The starting design was an 80-residue helical minibinder, modeled against a limonene-1,2-epoxide hydrolase catalytic domain protein from Gammaproteobacteria.

Target: MLVTNNEETVKRFCEAWDEMDQDTILSLMSDDAVYHNLPLGPLKGREQIAGSVEGFLKMTASTEFKILTLVADGKRVVTERVDTFAFKDGTMMEELPVLGIFEFDNNGKISSWREYWDMQDWLKRGGPVL

Starting design: SYSDFLDEDDTADEVIKKFRRLFVRIVAEGADEEEIELYAEYMREILRAVRAESDEKEKARLARKIAREFVKALAAYRAA

A model of the two together, with the target as the first chain:
Amino acid sequence: MLVTNNEETVKRFCEAWDEMDQDTILSLMSDDAVYHNLPLGPLKGREQIAGSVEGFLKMTASTEFKILTLVADGKRVVTERVDTFAFKDGTMMEELPVLGIFEFDNNGKISSWREYWDMQDWLKRGGPVL
Amino acid sequence: SYSDFLDEDDTADEVIKKFRRLFVRIVAEGADEEEIELYAEYMREILRAVRAESDEKEKARLARKIAREFVKALAAYRAA
Repeated sequence: MLVTNNEETVKRFCEAWDEMDQDTILSLMSDDAVYHNLPLGPLKGREQIAGSVEGFLKMTASTEFKILTLVADGKRVVTERVDTFAFKDGTMMEELPVLGIFEFDNNGKISSWREYWDMQDWLKRGGPVL
Repeated sequence: SYSDFLDEDDTADEVIKKFRRLFVRIVAEGADEEEIELYAEYMREILRAVRAESDEKEKARLARKIAREFVKALAAYRAA
């Protein structure tokens, strides 16, 4: 079978974040994707998503998406992660619990990326206003 | 001097956490943009090396090796 594995796509996506590789992050998403950090409003389409990713990476020295659990059902991938962000000002968001749900278009691109995390925990840890 | 920053029995995860603490320290000491970028490059290399390796002892060895290479590179940058 030569079908692209949605699980492999999500693993590559998380690795691209570890690499801080904006081009690869965006290439794994569809042009009309919706990126929704649930404590915030959704970002729709490549232009809004690219702007957000670029802005975040510019303030950040390193990122790590550490997958603890991954479940896939043929249509969706769910990741339980702890994410770490070392911001350039020295602030450290260390091992923030995040649950991510990924959906895919017919070309195997991420068309929906929902991120569930606690905004109060983010702010308590010194996370920047997003 | 950062010579006492890692222990030989650290796991890869412990090395990564100590390397993060070093980053916080160098920024607090007034690291310039190049030093921050140098950290960013070496942390990416640590994560890449650990991800590619399956053996826990080898993960730790690679993480320590790369973290110590950062310390040498930082010293060389500061001397130039």

Its first helix lay across the target's strands, with binder Arg20 reaching target Glu64 and Glu94, and binder Phe23 resting near target Ala86. Its second helix ran from target Ala61 to an acidic helical patch of Glu15, Asp18 and Glu19. All structures and outcomes here were computed, not measured. Each round mutated the binder's parent sequence, meaning the best design so far, and the contact partners named for binder residues belong to the target.

Round 1 changed lysine 17 to leucine, arginine 20 to glutamate and alanine 40 to proline. Lys17 had paired with Glu95, Arg20 had paired with Glu64 and Glu94 while lying on Thr84 and Met92, and Ala40 had touched Ala61. Modeling suggested a large loss of affinity, and gave no reliable placement. Charge repulsion and a proline-distorted helix were both plausible causes.

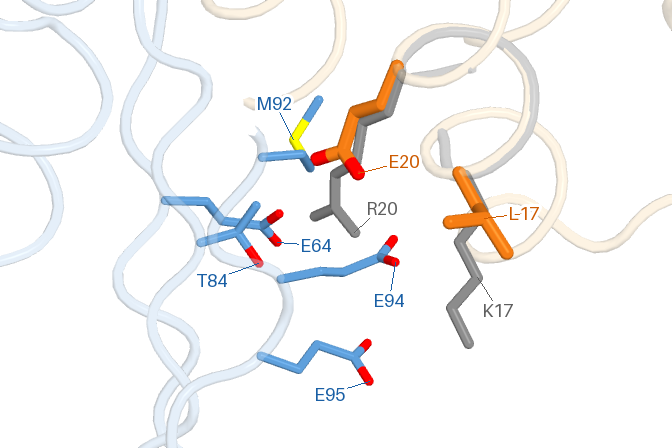
Arginine 20 to glutamate and lysine 17 to leucine, overlaid on the parent's pose near target Glu64, Glu94 and Glu95, with old side chains gray, new ones orange and target residues blue. Here and below, any dashes link polar atoms that lie close in one sampled model; the discussion ignores those that don't recur across predictions.

Round 2 changed isoleucine 16, on the first helix and grazing Glu64, to histidine. This probably left the binder holding the target far less tightly. His16 also grazed Glu64, and binder Ala40 left Ala61, changes too small to explain the drop.

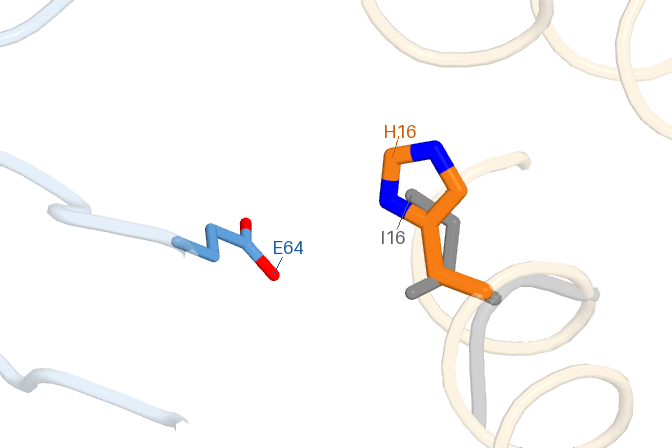
Isoleucine 16 to histidine, beside target Glu64.

Round 3 changed arginine 51 to phenylalanine, where the arginine had formed salt bridges with Glu15, Asp18 and Glu19. Judged against the parent, predicted binding was greatly diminished. Phe51 only leaned on Glu15, likely leaving the acidic patch short of a polar partner, although binder Tyr39 gained a hydrogen bond to Ser62.

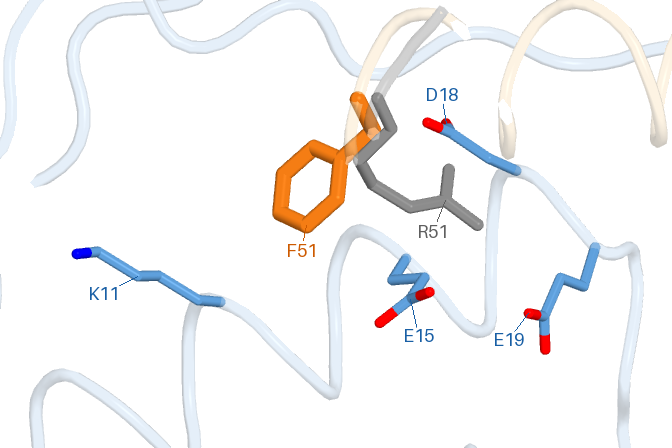
Arginine 51 to phenylalanine, facing target Glu15, Asp18 and Glu19.

Round 4 changed phenylalanine 23, whose ring covered Ala61, Ala86 and Phe87, to leucine. Computed binding strength came out much lower. Leu23 reached only Ala86, suggesting that this surface needed a broader hydrophobic side chain.

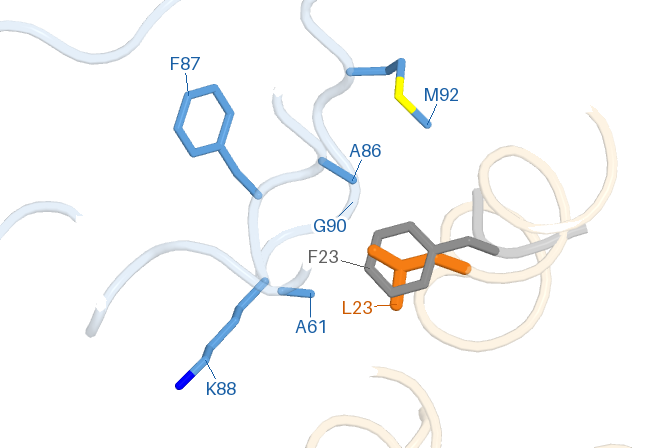
Phenylalanine 23 to leucine, near target Ala61, Ala86 and Phe87.

Round 5 changed glutamate 33 to lysine, tyrosine 39 to asparagine and arginine 51 to lysine. Glu33 had no lasting partner, Tyr39 brushed Ala61 and Ser62, and Arg51 spanned the acidic patch. Introducing these mutations was predicted to lower binding. Lys33 and Asn39 made no stable contact, and Lys51 paired only with Asp18. That narrower reach may have contributed.

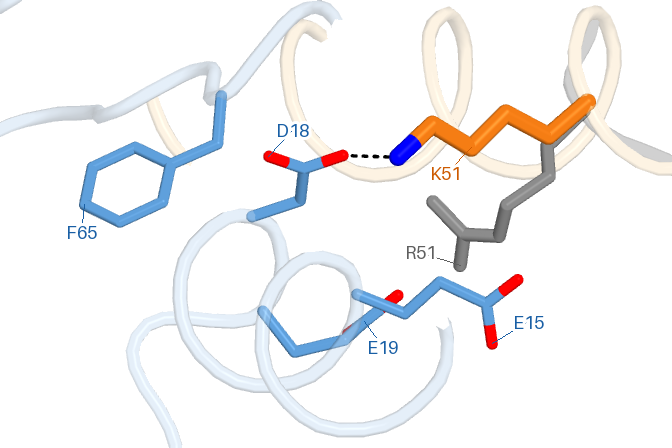
Arginine 51 to lysine, facing target Glu15, Asp18 and Glu19.

Round 6 changed arginine 20, the partner of Glu64 and Glu94, to histidine. Modeling indicated that the binder lost much of its affinity. His20 still lay on Thr84 and Met92 but made no salt bridges, so packing alone seemed insufficient here.

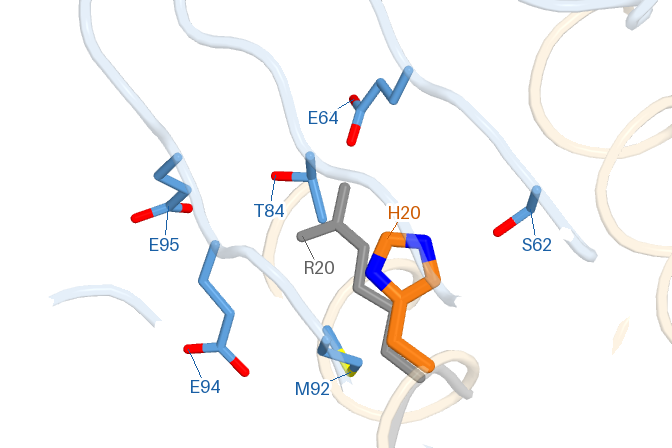
Arginine 20 to histidine, among target Glu64, Thr84, Met92 and Glu94.

Round 7 changed the same glutamate-bridging arginine 20 to tyrosine. In the prediction, the binder held on far less tightly, and its position was uncertain. A neutral ring presumably could not replace a long, flexible cation.

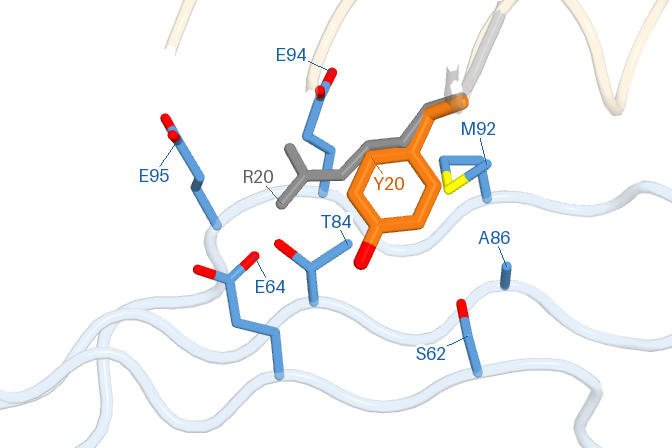
Arginine 20 to tyrosine, overlaid on the parent's pose near target Glu64, Met92 and Glu94.

Round 8 changed phenylalanine 23 to histidine, leucine 47 to methionine and arginine 51 to leucine. Phe23 had covered the Ala86 surface, Leu47 had rested on Asp18 and Glu64, and Arg51 had bridged the acidic patch. Against the parent, modeled binding was sharply diminished. His23 hydrogen-bonded to the Phe87 backbone but left Ala86, Met47 kept only Asp18, and Leu51 touched Glu15 and Glu19 without pairing. Salt bridges from binder Asp13, Lys17 and Arg48 also vanished, so the cost could not be assigned to one mutation.

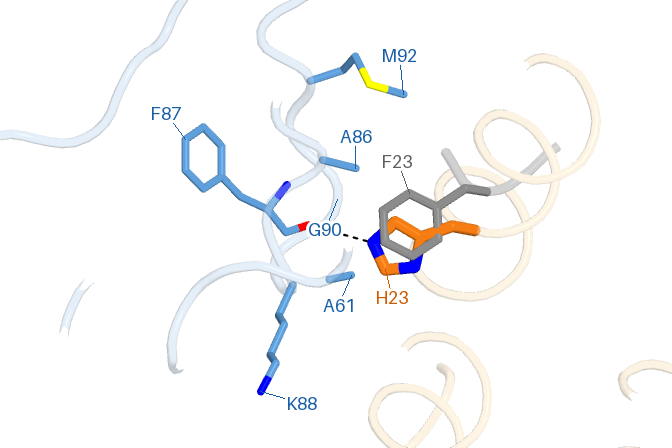
Phenylalanine 23 to histidine, near target Ala61, Phe87 and Lys88.

Round 9 changed phenylalanine 23 to histidine alone, again replacing the ring over Ala61, Ala86 and Phe87. Predicted binding strength was far below the parent's. His23 bonded to the Phe87 backbone, which apparently did not repay the lost hydrophobic packing.

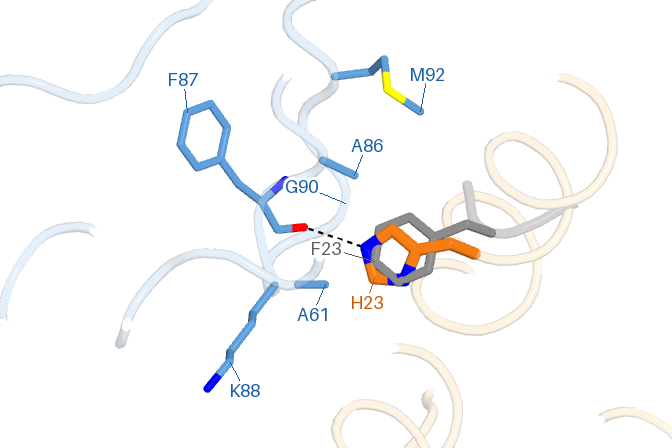
Phenylalanine 23 to histidine, beside target Ala86 and Phe87.

Round 10 changed alanine 40, set against Ala61, to methionine. Introducing it was expected to lower binding greatly. Met40 reached Lys88 as well as Ala61, while binder Leu47 lost Glu64. The extra bulk may have disturbed how the second helix sat.

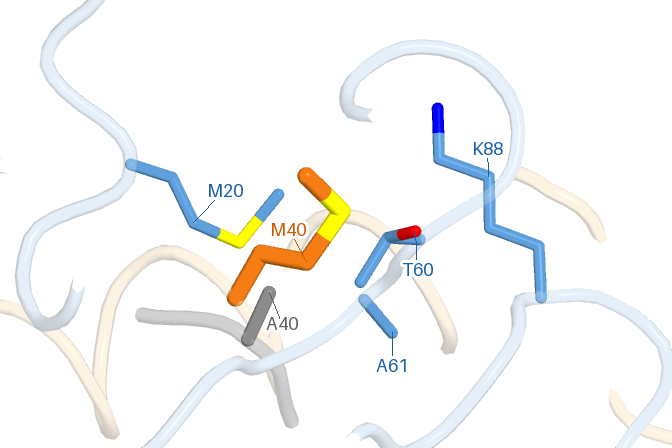
Alanine 40 to methionine, near target Ala61 and Lys88.

Round 11 changed leucine 47, which lay on Asp18 and Glu64, to lysine. Modeling suggested a gain in affinity, and this variant became the parent. Lys47 only skimmed Asp18, Thr63 and Glu64, but a positive charge probably suited these acidic surroundings. Binder Tyr39 also hydrogen-bonded to Ser62, though that bond had appeared in losing variants too.

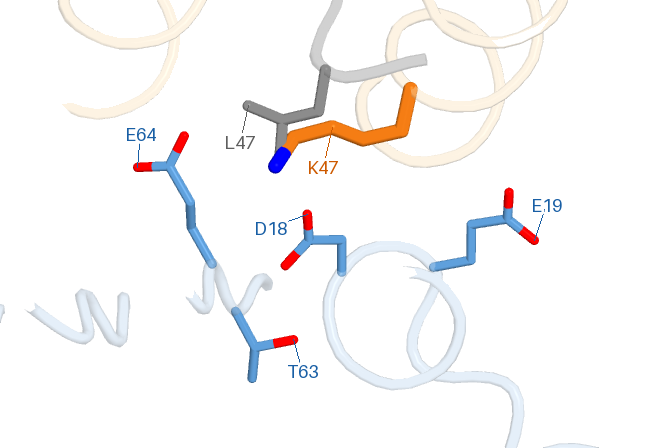
Leucine 47 to lysine, near target Asp18, Thr63 and Glu64.

Round 12 changed methionine 43, resting on Ser62, to leucine. The binder probably held the target about as tightly, and the parent was kept. Leu43 touched Glu64 instead, suggesting that either hydrophobic side chain could serve.

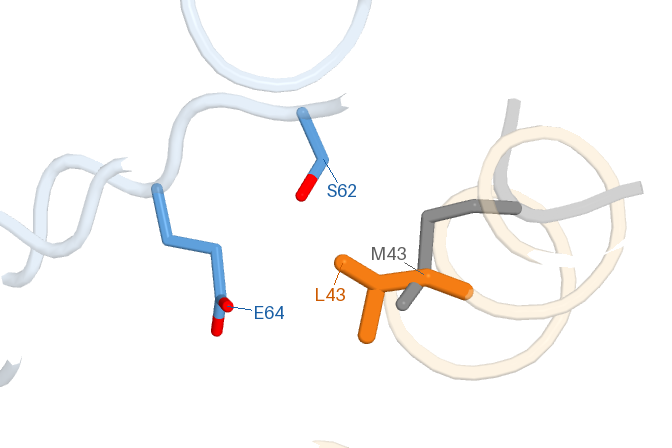
Methionine 43 to leucine, near target Ser62 and Glu64.

Round 13 changed serine 1 to aspartate, arginine 21 to tyrosine and alanine 40 to methionine. Ser1 was off the interface, Arg21 touched Met92 and paired with Glu94, and Ala40 met Ala61. Judged against the parent, computed binding was much diminished. Asp1 found no partner, Tyr21 kept Met92 and hydrogen-bonded to Glu94, and Met40 again reached Lys88. Having been costly alone, Met40 was the likeliest cause.

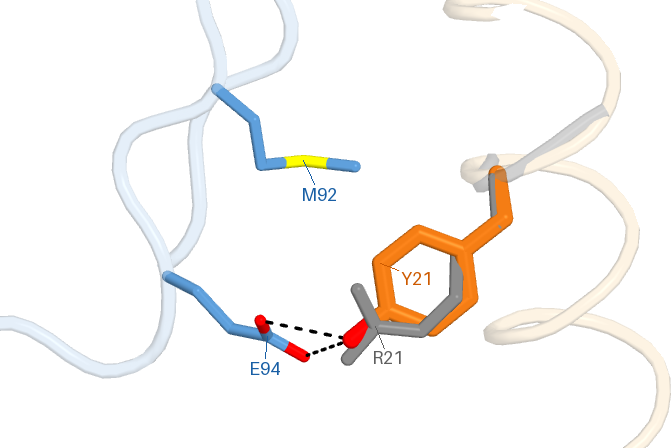
Arginine 21 to tyrosine, beside target Met92 and Glu94.

Round 14 changed phenylalanine 23 to methionine, valine 27 to arginine and glutamate 33 to alanine. In this parent, Phe23 covered Ala61 and Ala86, Val27 touched Asp89 and Gly90, and Glu33 paired with Lys88. Modeled binding strength was far lower. Arg27 added a hydrogen bond to the Lys88 backbone, but Met23 kept only Ala86 and Ala33 lost its partner. Thinner packing at 23 echoed round 4, though the effects were not separable.

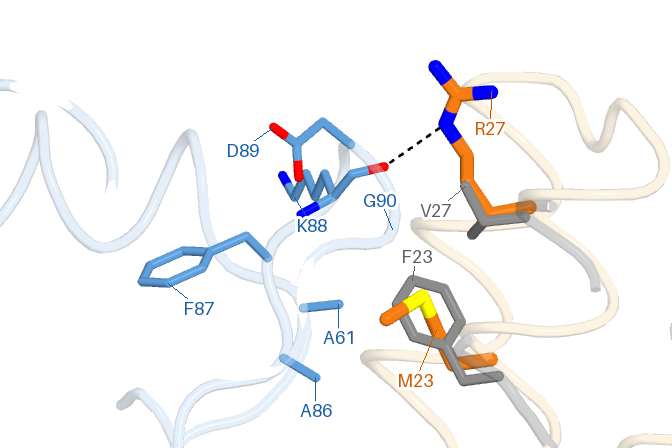
Phenylalanine 23 to methionine and valine 27 to arginine, near target Ala86, Lys88, Asp89 and Gly90.

Round 15 changed glutamate 37, on the second helix and paired with Lys88, to glutamine. Introducing it was predicted to leave binding roughly intact, and the parent stayed. Gln37 had no lasting contact, so that salt bridge seemed to contribute little.

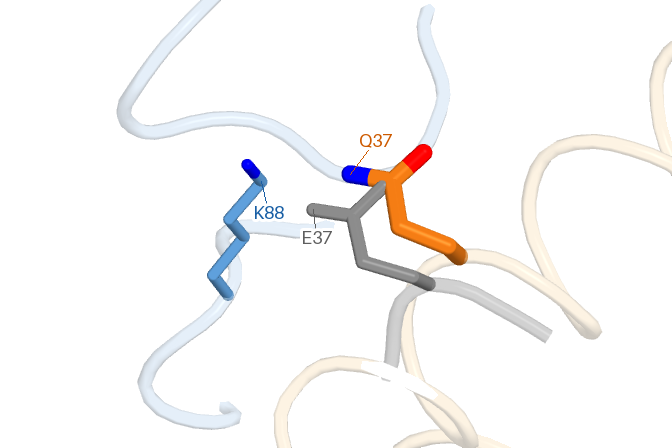
Glutamate 37 to glutamine, near target Lys88.

Round 16 changed alanine 40, still against Ala61, to serine. Modeling suggested that the binder gained affinity, and the mutation was carried forward. Ser40 kept the packing and hydrogen-bonded to the Ala61 backbone, likely satisfying a strand's polar group without methionine's bulk.

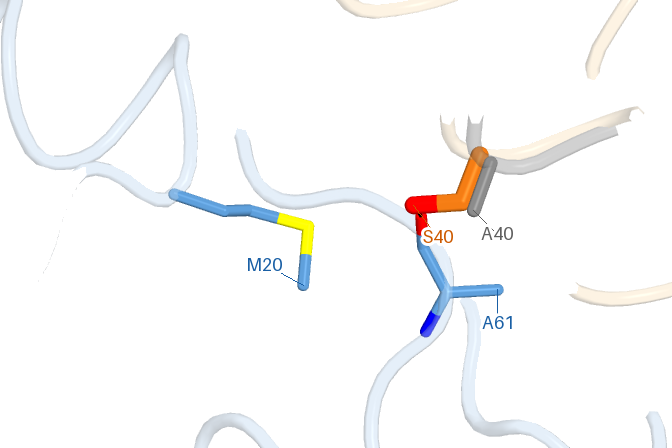
Alanine 40 to serine, beside target Ala61.

Round 17 changed glutamate 8 to aspartate, isoleucine 16 to threonine and arginine 51 to histidine. Neither Glu8, in a loop, nor Ile16 had a stable partner, while Arg51 bridged the acidic patch. Predicted binding was tighter, and all three mutations entered the parent. Asp8 stayed clear and Thr16 grazed Glu64. His51 lay against Glu15, Asp18 and Glu19 and hydrogen-bonded to the latter two, while binder Arg44 gained Met20 and Lys47 settled onto Asp18. A compact polar ring may have fitted the patch well, but no variant isolated it.

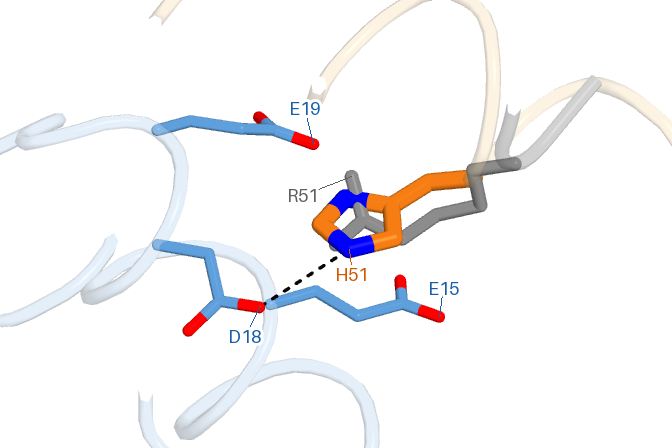
Arginine 51 to histidine, facing target Glu15, Asp18 and Glu19.

Round 18 changed arginine 21, by then only brushing Glu94, to glutamate. Against the parent, this conferred no clear change in computed binding and was not kept. Glu21 skimmed Met92 while binder Lys17 paired with Glu94, perhaps compensating.

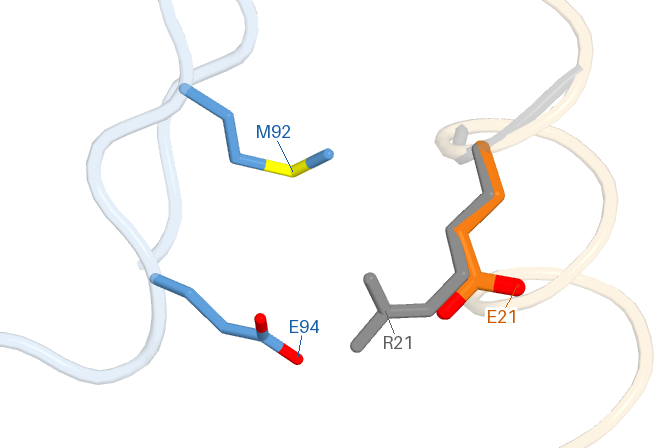
Arginine 21 to glutamate, near target Met92 and Glu94.

Round 19 changed glutamate 37, now without a stable partner, to serine. Predicted binding strength was about level with the parent's, which was retained. Ser37 also lacked a partner, consistent with a peripheral position.

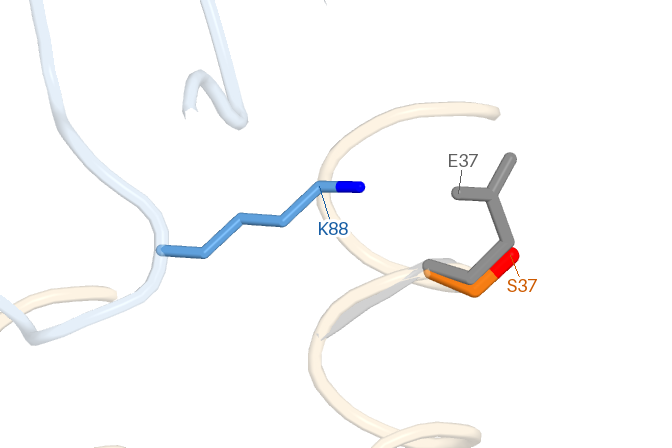
Glutamate 37 to serine, near target Lys88.

The best design came from round 17 and carried Asp8, Thr16, Ser40, Lys47 and His51. It was predicted to bind far better than the start, with a confidently modeled interface in which binder Lys47 paired with Glu64.

Final design: SYSDFLDDDDTADEVTKKFRRLFVRIVAEGADEEEIELYSEYMREIKRAVHAESDEKEKARLARKIAREFVKALAAYRAA

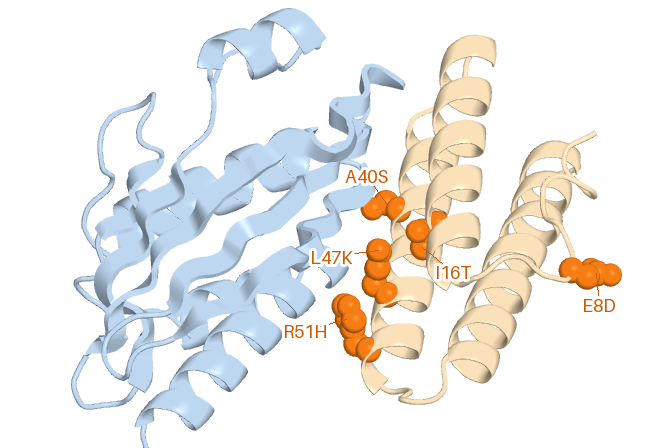
The final complex, with the target pale blue, the binder pale orange and side chains that differ from the start as orange spheres.

The predictions favored a binder that met this target's acidic residues with cations or hydrogen-bond donors and covered its nonpolar surface. On the first helix, they favored arginine at 20, lying on target Thr84 and Met92 and reaching Glu64, and phenylalanine at 23, over target Ala61 and Ala86. On the second, they favored a small hydroxyl at 40 for the target's Ala61 backbone, lysine at 47 between target Asp18 and Glu64, and histidine or arginine at 51, engaging both target Asp18 and Glu19. Positions 21, 37 and 43 tolerated the single mutations tried. The predictions argued against rings in place of Arg20, smaller or polar replacements for Phe23, histidine at 16, bulk at 40 and purely hydrophobic side chains at 51.